The target is 6-phospho-beta-glucosidase from Gammaproteobacteria.

Target sequence: MGFKCFRTSIAWTRIFPQGDETQPNEEGLKFYDDMFDELLKYNIEPVITLSHFEMPLHLVQQYGGWTNRKVVDFFVALRRSGLRAL

Starting binder: GPYNPYDSEGYEQLMQMTISDDVKGRFIDVIAYLKNGKAVIDAIVRDDKGEIVEELRIDLGMKVKNDAQEMKVLKRLVKVSDELYKKYANQ

This is the structural model for those sequences.
């Protein structure tokens, strides 16, 4: 009957609380898996925004933020962490 | 300082559900947000001219301090959205 759209942002710190971990936080991945499973029960299209790009504080303090190439690598790891929305 | 939607003062939007009816041009918006740390759901139904035909607010009365509490808000938002969808889909 209509088009259903759900909007939310992915929290970087839910997946990588400090940002430089070698493995994602499985509880954080499960939260988003459960979210998408609930949406699918109702045929709802998820629309994910990264509008805030709120970097974990540890990456600012330890690495100096986006000008450090390692921080870019950590962001790439977020995108590859198994989140279905990315 | 670090942004934490669970500890924000005032209003903080958590999630939004939109349902559109392309044939009639009608749409439904359901928004969940924190007001002083407590979850509220607002829903608005608009007709093809953009005029509000139904509006409701549900004060859930629960704090959102962790993922499990946020998931409860999500499930409630989806349920409200489904109820409104069914209500207007049968007209």
């Amino acid at each position: 009957m209509g088009f259903k759209c759900f909007r939310t942002s992915i929290a970087w710190t839910r997946i990588f609380p400090q940002g430089d971990e070698t493995q994602p936080n499985e509880e954080g991945l499960k939260f988003y898996d459960d979210m998408f499973d609930e949406l699918l029960k109702y045929n709802i299209e998820p629309v994910i925004t990264l509008s805030h790009f709120e970097m974990p504080l540890h990456l600012v303090q330890q690495y100096g933020g986006w000008t450090n190439r390692k921080v870019v690598d950590f962001f790439v790891a977020l995108r590859r962490s198994g989140l279905r929305a990315l | 300082g670090p942004y934490n939607p669970y500890d924000s003062e005032g209003y903080e939007q958590l999630m939004q559900m939109t349902i559109s009816d392309d044939v009639k041009g009608r749409f439904i918006d359901v928004i969940a947000y924190l007001k002083n740390g407590k979850a509220v759901i607002d829903a608005i139904v608009r007709d093809d001219k953009g005029e509000i035909v139904e509006e409701l607010r549900i004060d859930l009365g629960m704090k959102v301090k962790n993922d499990a509490q946020e998931m409860k808000v999500l499930k409630r938002l989806v349920k409200v959205s489904d109820e409104l969808y069914k209500k207007y889909a049968n007209q």

All structures and effects here come from a computational model's assessment of the interface, and none has been confirmed by experiment.

What happens when the starting binder, our first reference, takes the swaps Ile19 to Gln and Met71 to Leu?

Prediction: The modelled interaction gets weaker. In the reference, Met71 on the binder's second helix rests against target Phe31, Asp34 and Met35, while Ile19 on its first strand grazes target Phe3 and Lys4. The mutant cannot be placed reliably, so its contacts are unknown and neither swap can be singled out.

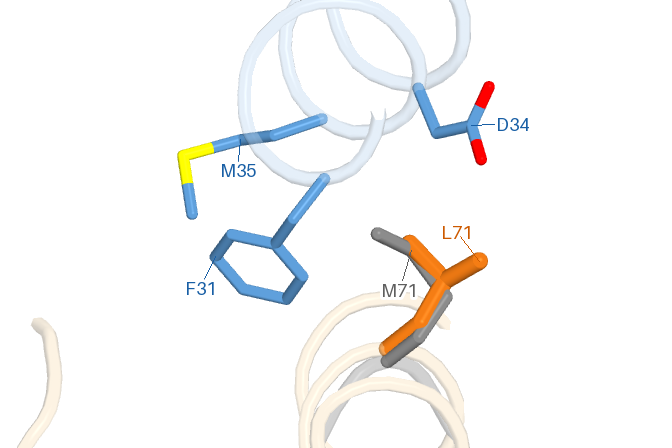
Met71 to Leu, with the old side chain in gray, the new one in orange and target Phe31, Asp34 and Met35 in blue. These views use one predicted model apiece and draw its polar contacts as dashes; some don't hold up in repeat predictions, and the text doesn't count them.

How does the binder fare with Ser20 to Met and Glu70 to Arg?

Prediction: This pair is expected to weaken binding. Ser20 makes a backbone hydrogen bond with target Phe3, and Glu70 on the second helix forms a salt bridge with target Arg14. No dependable pose emerges for the mutant, but putting a positive charge opposite Arg14 is a plausible cost.

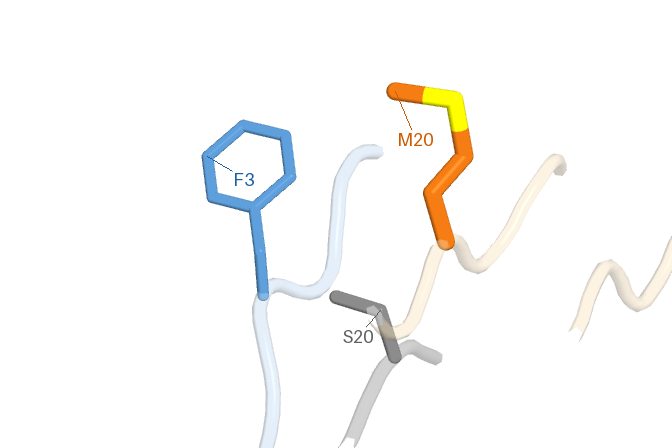
Ser20 to Met, beside target Phe3.

What do Pro5 to Ile and Asp22 to Glu do together?

Prediction: The modelled interaction gets much stronger, and this mutant becomes the reference. In the first helix, Ile5 reaches target Leu57, whereas proline had no stable partner. Strand position 22 has none before or after.

The binder also repositions. Its Tyr3 moves from target Glu54 to Trp66, Asn4 meets target Glu54, and Gln16 gains a backbone hydrogen bond to target Thr8. Binder Tyr6 and Met15 let go of target Arg14 and Phe6, respectively. The gain may come from this wider rearrangement and cannot be assigned to either swap.

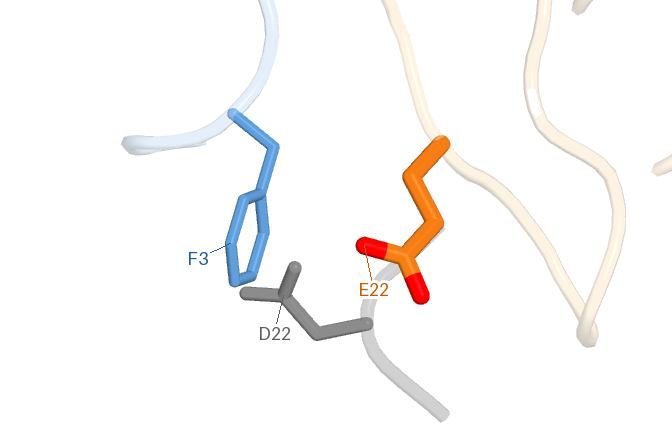
Asp22 to Glu near target Phe3, with the old binder laid onto the new pose.

What follows from Ile5 to Leu with Thr18 to Met?

Prediction: Computed binding is about the same, so the reference stays. Strand position 18 keeps its hydrogen bond with target Arg7, which runs between backbones and needs no particular side chain. The pose shifts, Leu5 loses target Leu57, and binder Tyr3 and Asn4 lose their packing, suggesting that these N-terminal contacts are not essential.

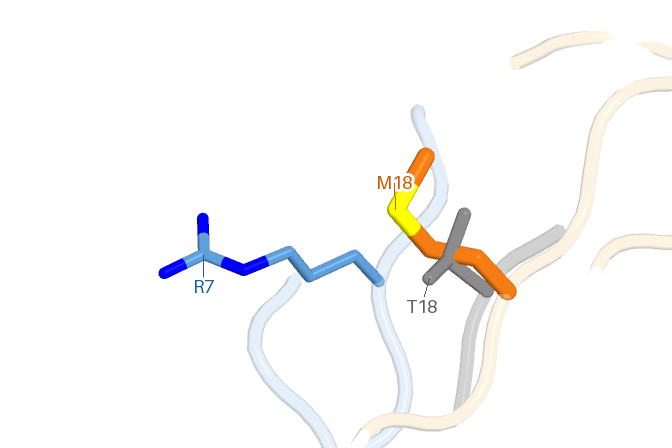
Thr18 to Met, beside target Arg7.

How does a mutant with Ile5 to Pro and Ile19 to Ser compare?

Prediction: Binding is predicted to weaken. Ile19 lies against target Phe6, whereas the small, polar serine only brushes Cys5 and Phe6. In the shifted pose, Pro5 trades target Leu57 for a glancing contact with Thr13. Less hydrophobic cover on Phe6 may contribute to the loss.

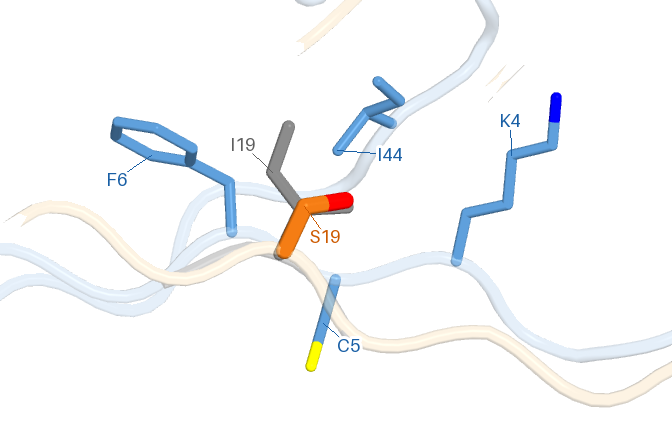
Ile19 to Ser among target Lys4, Cys5, Phe6 and Ile44.

What is the effect of Ser8 to Tyr plus Glu22 to Asp?

Prediction: The modelled interaction gets weaker. Neither position 8, in the first helix, nor position 22 holds a lasting target contact in either design, so local contacts do not explain the result. The binder does move, with its Gln16 bonding to target Arg7 instead of Thr8.

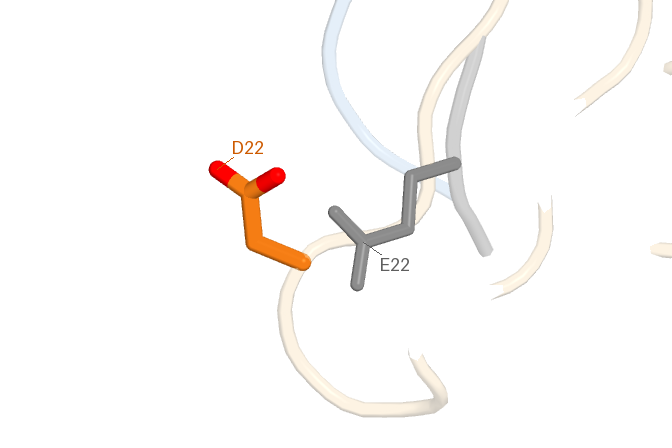
Glu22 to Asp, with the old binder laid onto the new pose and no target residue near enough to draw.

What comes of Pro2 to Met and Thr18 to Trp?

Prediction: These swaps are predicted to weaken binding greatly. Loop position 2 only skims the target in both designs. Trp18 pairs its backbone with target Cys5 where threonine paired with Arg7, and binder Asp21 loses its salt bridge to target Lys4. Since methionine was tolerated at 18, the bulky ring may be harder to accommodate, though the swaps are not separated.

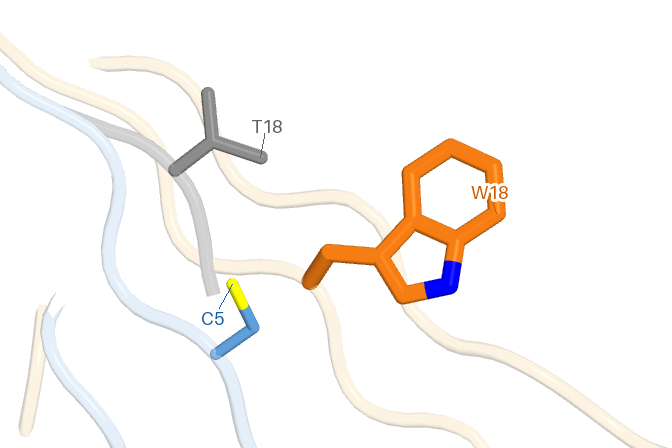
Thr18 to Trp beside target Cys5, with the old binder laid onto the new pose.

How does the interface respond to Tyr3 to Pro and Tyr6 to Asn?

Prediction: Modelled binding is essentially unchanged, and the reference is kept. Tyr3 in the opening loop lies against target Trp66, and Tyr6 in the first helix against target Thr13. Neither replacement keeps a stable contact, so these aromatic rings appear to add little.

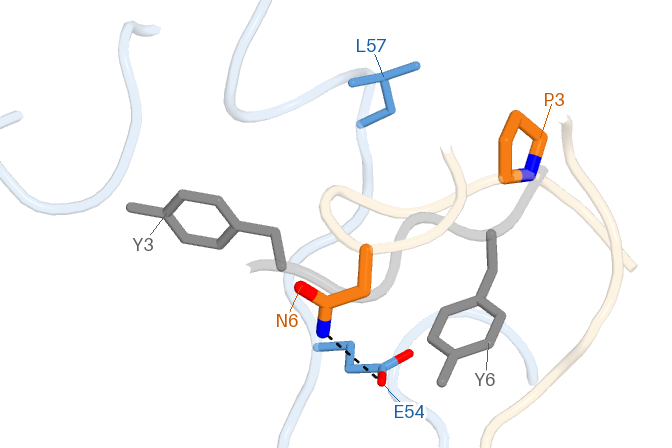
Tyr3 to Pro and Tyr6 to Asn near target Glu54 and Leu57, with the old binder laid onto the new pose.

What happens with Ile5 to Met and Met71 to Gly?

Prediction: The modelled interaction gets far weaker. Met71 spans target Phe31, Asp34 and Met35, while glycine hardly reaches Phe31 and is generally poor at supporting a helix. Met5 loses target Leu57, but the Leu5 mutant did so without evident cost, making position 71 the likelier cause.

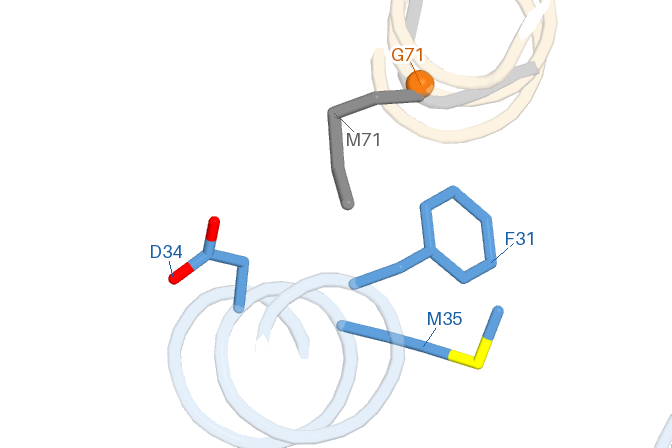
Met71 to Gly, facing target Phe31, Asp34 and Met35.

What do Met17 to Ile and Leu74 to Phe bring?

Prediction: They are predicted to strengthen binding, and both pass into the new reference. On the second helix, Phe74 keeps leucine's contacts with target Phe6, Met35 and Glu38 and also reaches Leu39, so the larger ring may fill this mostly hydrophobic patch better. Strand position 17 stays against target Phe6. The pose shifts too, with binder Leu14 bonding to target Thr8 and Gln16 replacing Thr18 as the backbone partner of target Arg7.

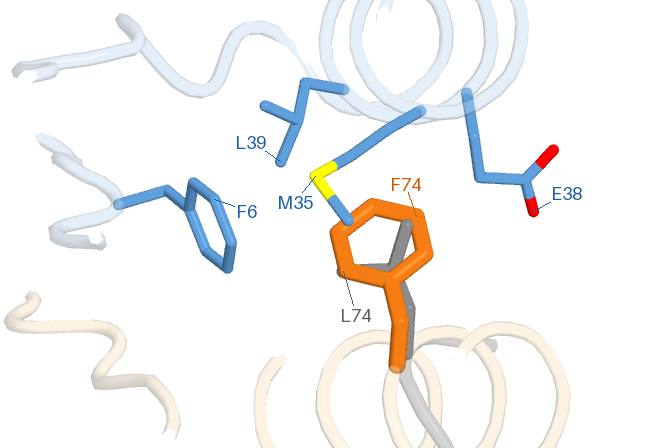
Leu74 to Phe among target Phe6, Met35, Glu38 and Leu39.

How do Tyr3 to Leu and Met15 to Leu affect the complex?

Prediction: Computed binding weakens. In this reference, Tyr3 hydrogen-bonds to target Arg14 and Met15, in the loop before the strand, leans on target Phe6. Neither leucine finds a steady partner, and binder Leu14 loses its bond to target Thr8. Added packing on target Glu38 apparently does not compensate.

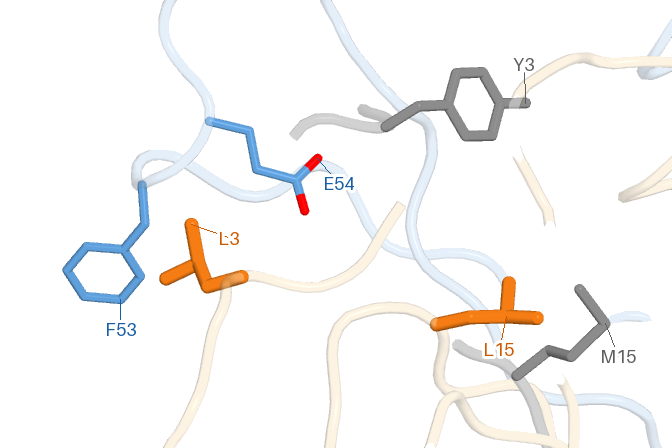
Met15 to Leu and Tyr3 to Leu, with target Phe53 and Glu54 drawn and the old binder laid onto the new pose.

What results from Ser8 to Tyr with Ile19 to Ser?

Prediction: The pair is expected to weaken binding. Position 8 again has no regular partner. Ile19 now lies along target Lys4, and serine makes only faint contact with Phe3 and Lys4. As with the earlier Ser19 mutant, the result suggests that this strand position benefits from a larger, nonpolar side chain.

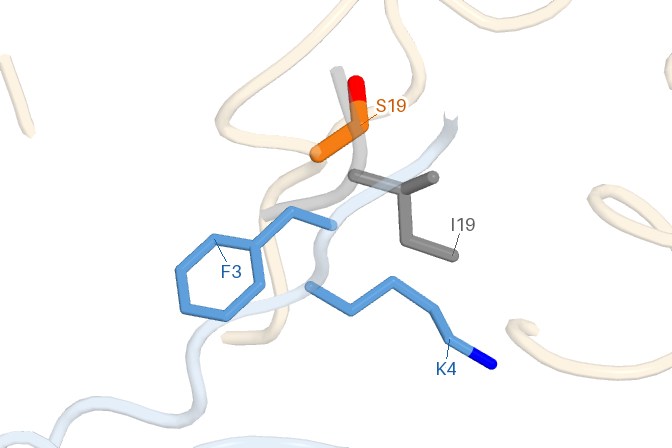
Ile19 to Ser, beside target Phe3 and Lys4.

And if Ile19 to Ser comes with Phe74 to Leu?

Prediction: The modelled interaction gets much weaker. Ser19 again gives up close packing on target Lys4, and Leu74 keeps target Phe6, Met35 and Glu38 but falls short of Leu39. The drop is larger than when Ser19 came with Tyr8, which supports a real contribution from the Phe74 ring.

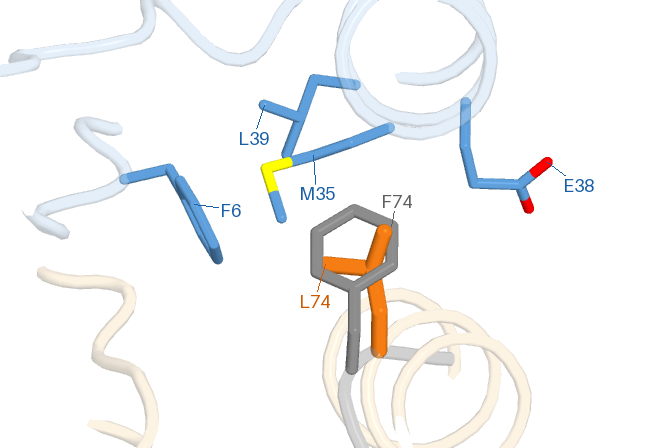
Phe74 to Leu among target Phe6, Met35, Glu38 and Leu39.

How does the binder fare with Leu14 to His and Ile17 to Met?

Prediction: The modelled interaction gets stronger, making this mutant the reference. Loop residue His14 lacks leucine's backbone bond to target Thr8, and Met17 covers target Phe6 as isoleucine did, so the swapped residues show no obvious gain. The strand realigns, however: Gln16 now bonds to target Thr8, and Thr18 moves from target Cys5 to Arg7. Binder Pro2 also meets target Arg14. This rearrangement may account for the improvement.

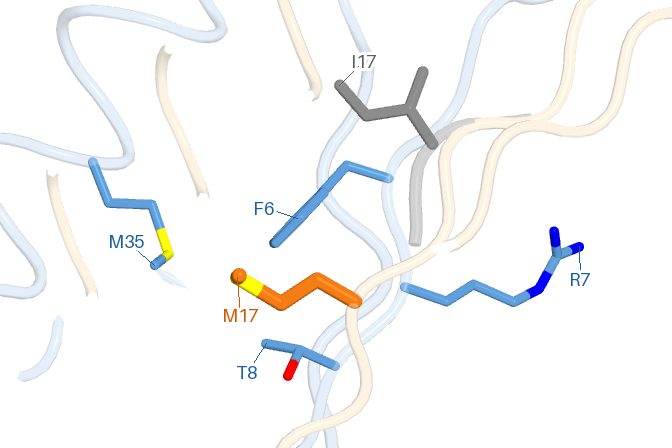
Ile17 to Met near target Phe6, Arg7, Thr8 and Met35, with the old binder laid onto the new pose.

What is the effect of Ser20 to Asp and Glu70 to Tyr?

Prediction: Binding is predicted to weaken. Asp20 keeps the backbone bond with target Cys5 and adds a salt bridge to Arg7. Tyr70 still rests on target Phe31 but, being uncharged, loses the salt bridge to Arg14, and binder Pro2 and Asp67 stop packing against that arginine. The new charge pair seems not to repay the losses around Arg14.

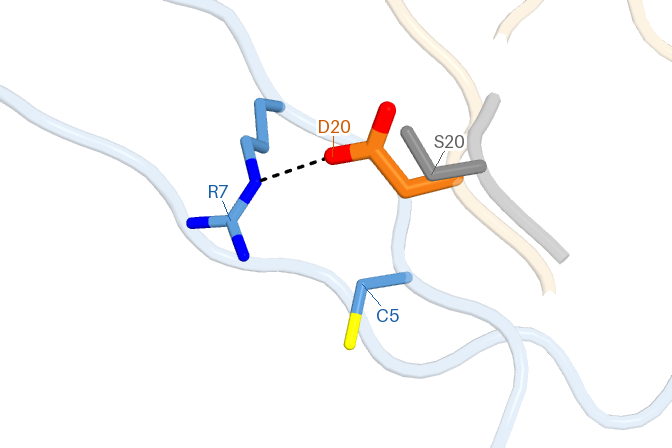
Ser20 to Asp, beside target Cys5 and Arg7.

What do Tyr3 to His and Val78 to Phe do?

Prediction: Modelled binding weakens sharply. His3 gains contacts with target Ala11, Thr13 and Arg14, where tyrosine only grazed Arg14. On the second helix, Phe78 keeps target Tyr42 but trades Glu38 for Ile44, while neighbouring Lys75 and Asp82 lose target Glu38 and Tyr42, respectively. The ring may be too large for the helix to sit closely.

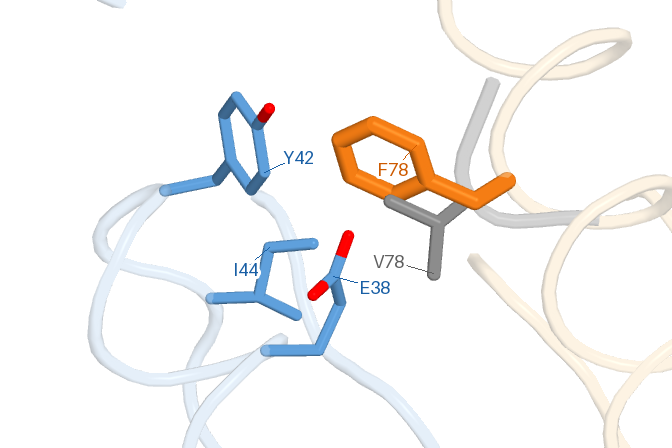
Val78 to Phe among target Glu38, Tyr42 and Ile44.

How does a mutant with Gln16 to His and Met71 to Gly compare?

Prediction: The modelled interaction gets weaker. His16 preserves the strand's backbone bond to target Thr8, but Gly71 again loses target Asp34 and Met35 and scarcely meets Phe31. The missing methionine side chain is the likelier cause, despite a new hydrogen bond from binder Ser20 to target Arg7.

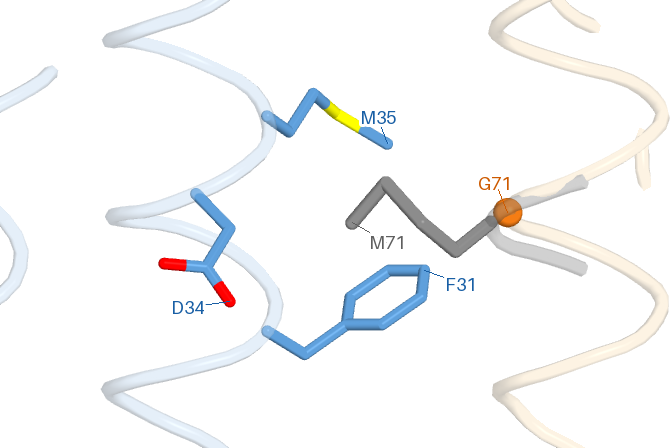
Met71 to Gly, opposite target Phe31, Asp34 and Met35.

The best design overall carries Pro5 to Ile, Leu14 to His, Asp22 to Glu and Leu74 to Phe, with position 17 back at methionine. It is predicted to bind much more strongly than the start, and its interface is modelled with confidence.

Its sequence: GPYNIYDSEGYEQHMQMTISDEVKGRFIDVIAYLKNGKAVIDAIVRDDKGEIVEELRIDLGMKVKNDAQEMKVFKRLVKVSDELYKKYANQ

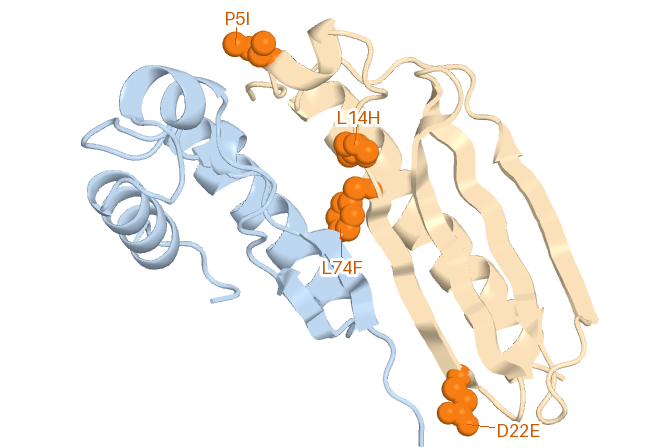
The whole final complex, with the target in pale blue, the binder in pale orange and side chains that differ from the start as orange spheres.

The predictions favor a binder that holds this target with a strand and a helix. Along the strand, Gln16, Thr18 and Ser20 make backbone hydrogen bonds with target Thr8, Arg7 and Cys5. Between them, hydrophobic side chains suit the surface around target Phe6: methionine or isoleucine at 17, and isoleucine at 19. Binder Asp21 supplies a negative charge for target Lys4.

On the second helix, the favored pattern is acidic Asp67 and Glu70 facing target Arg14, a long nonpolar Met71 across target Phe31 and Met35, and an aromatic Phe74 reaching target Leu39. Binder Leu77 adds cover on target Phe6, and a compact Val78 sits against target Glu38 and Tyr42. Individual contacts near the binder's N-terminus appear more dispensable.

The predictions argue against glycine at 71, serine at 19, loss of the negative charge at 70, and large rings at 18 or 78. Each of these was tried alongside another swap, so the advice is an inference, firmest at positions 19 and 71, where the same swap accompanies weaker predicted binding with different partners.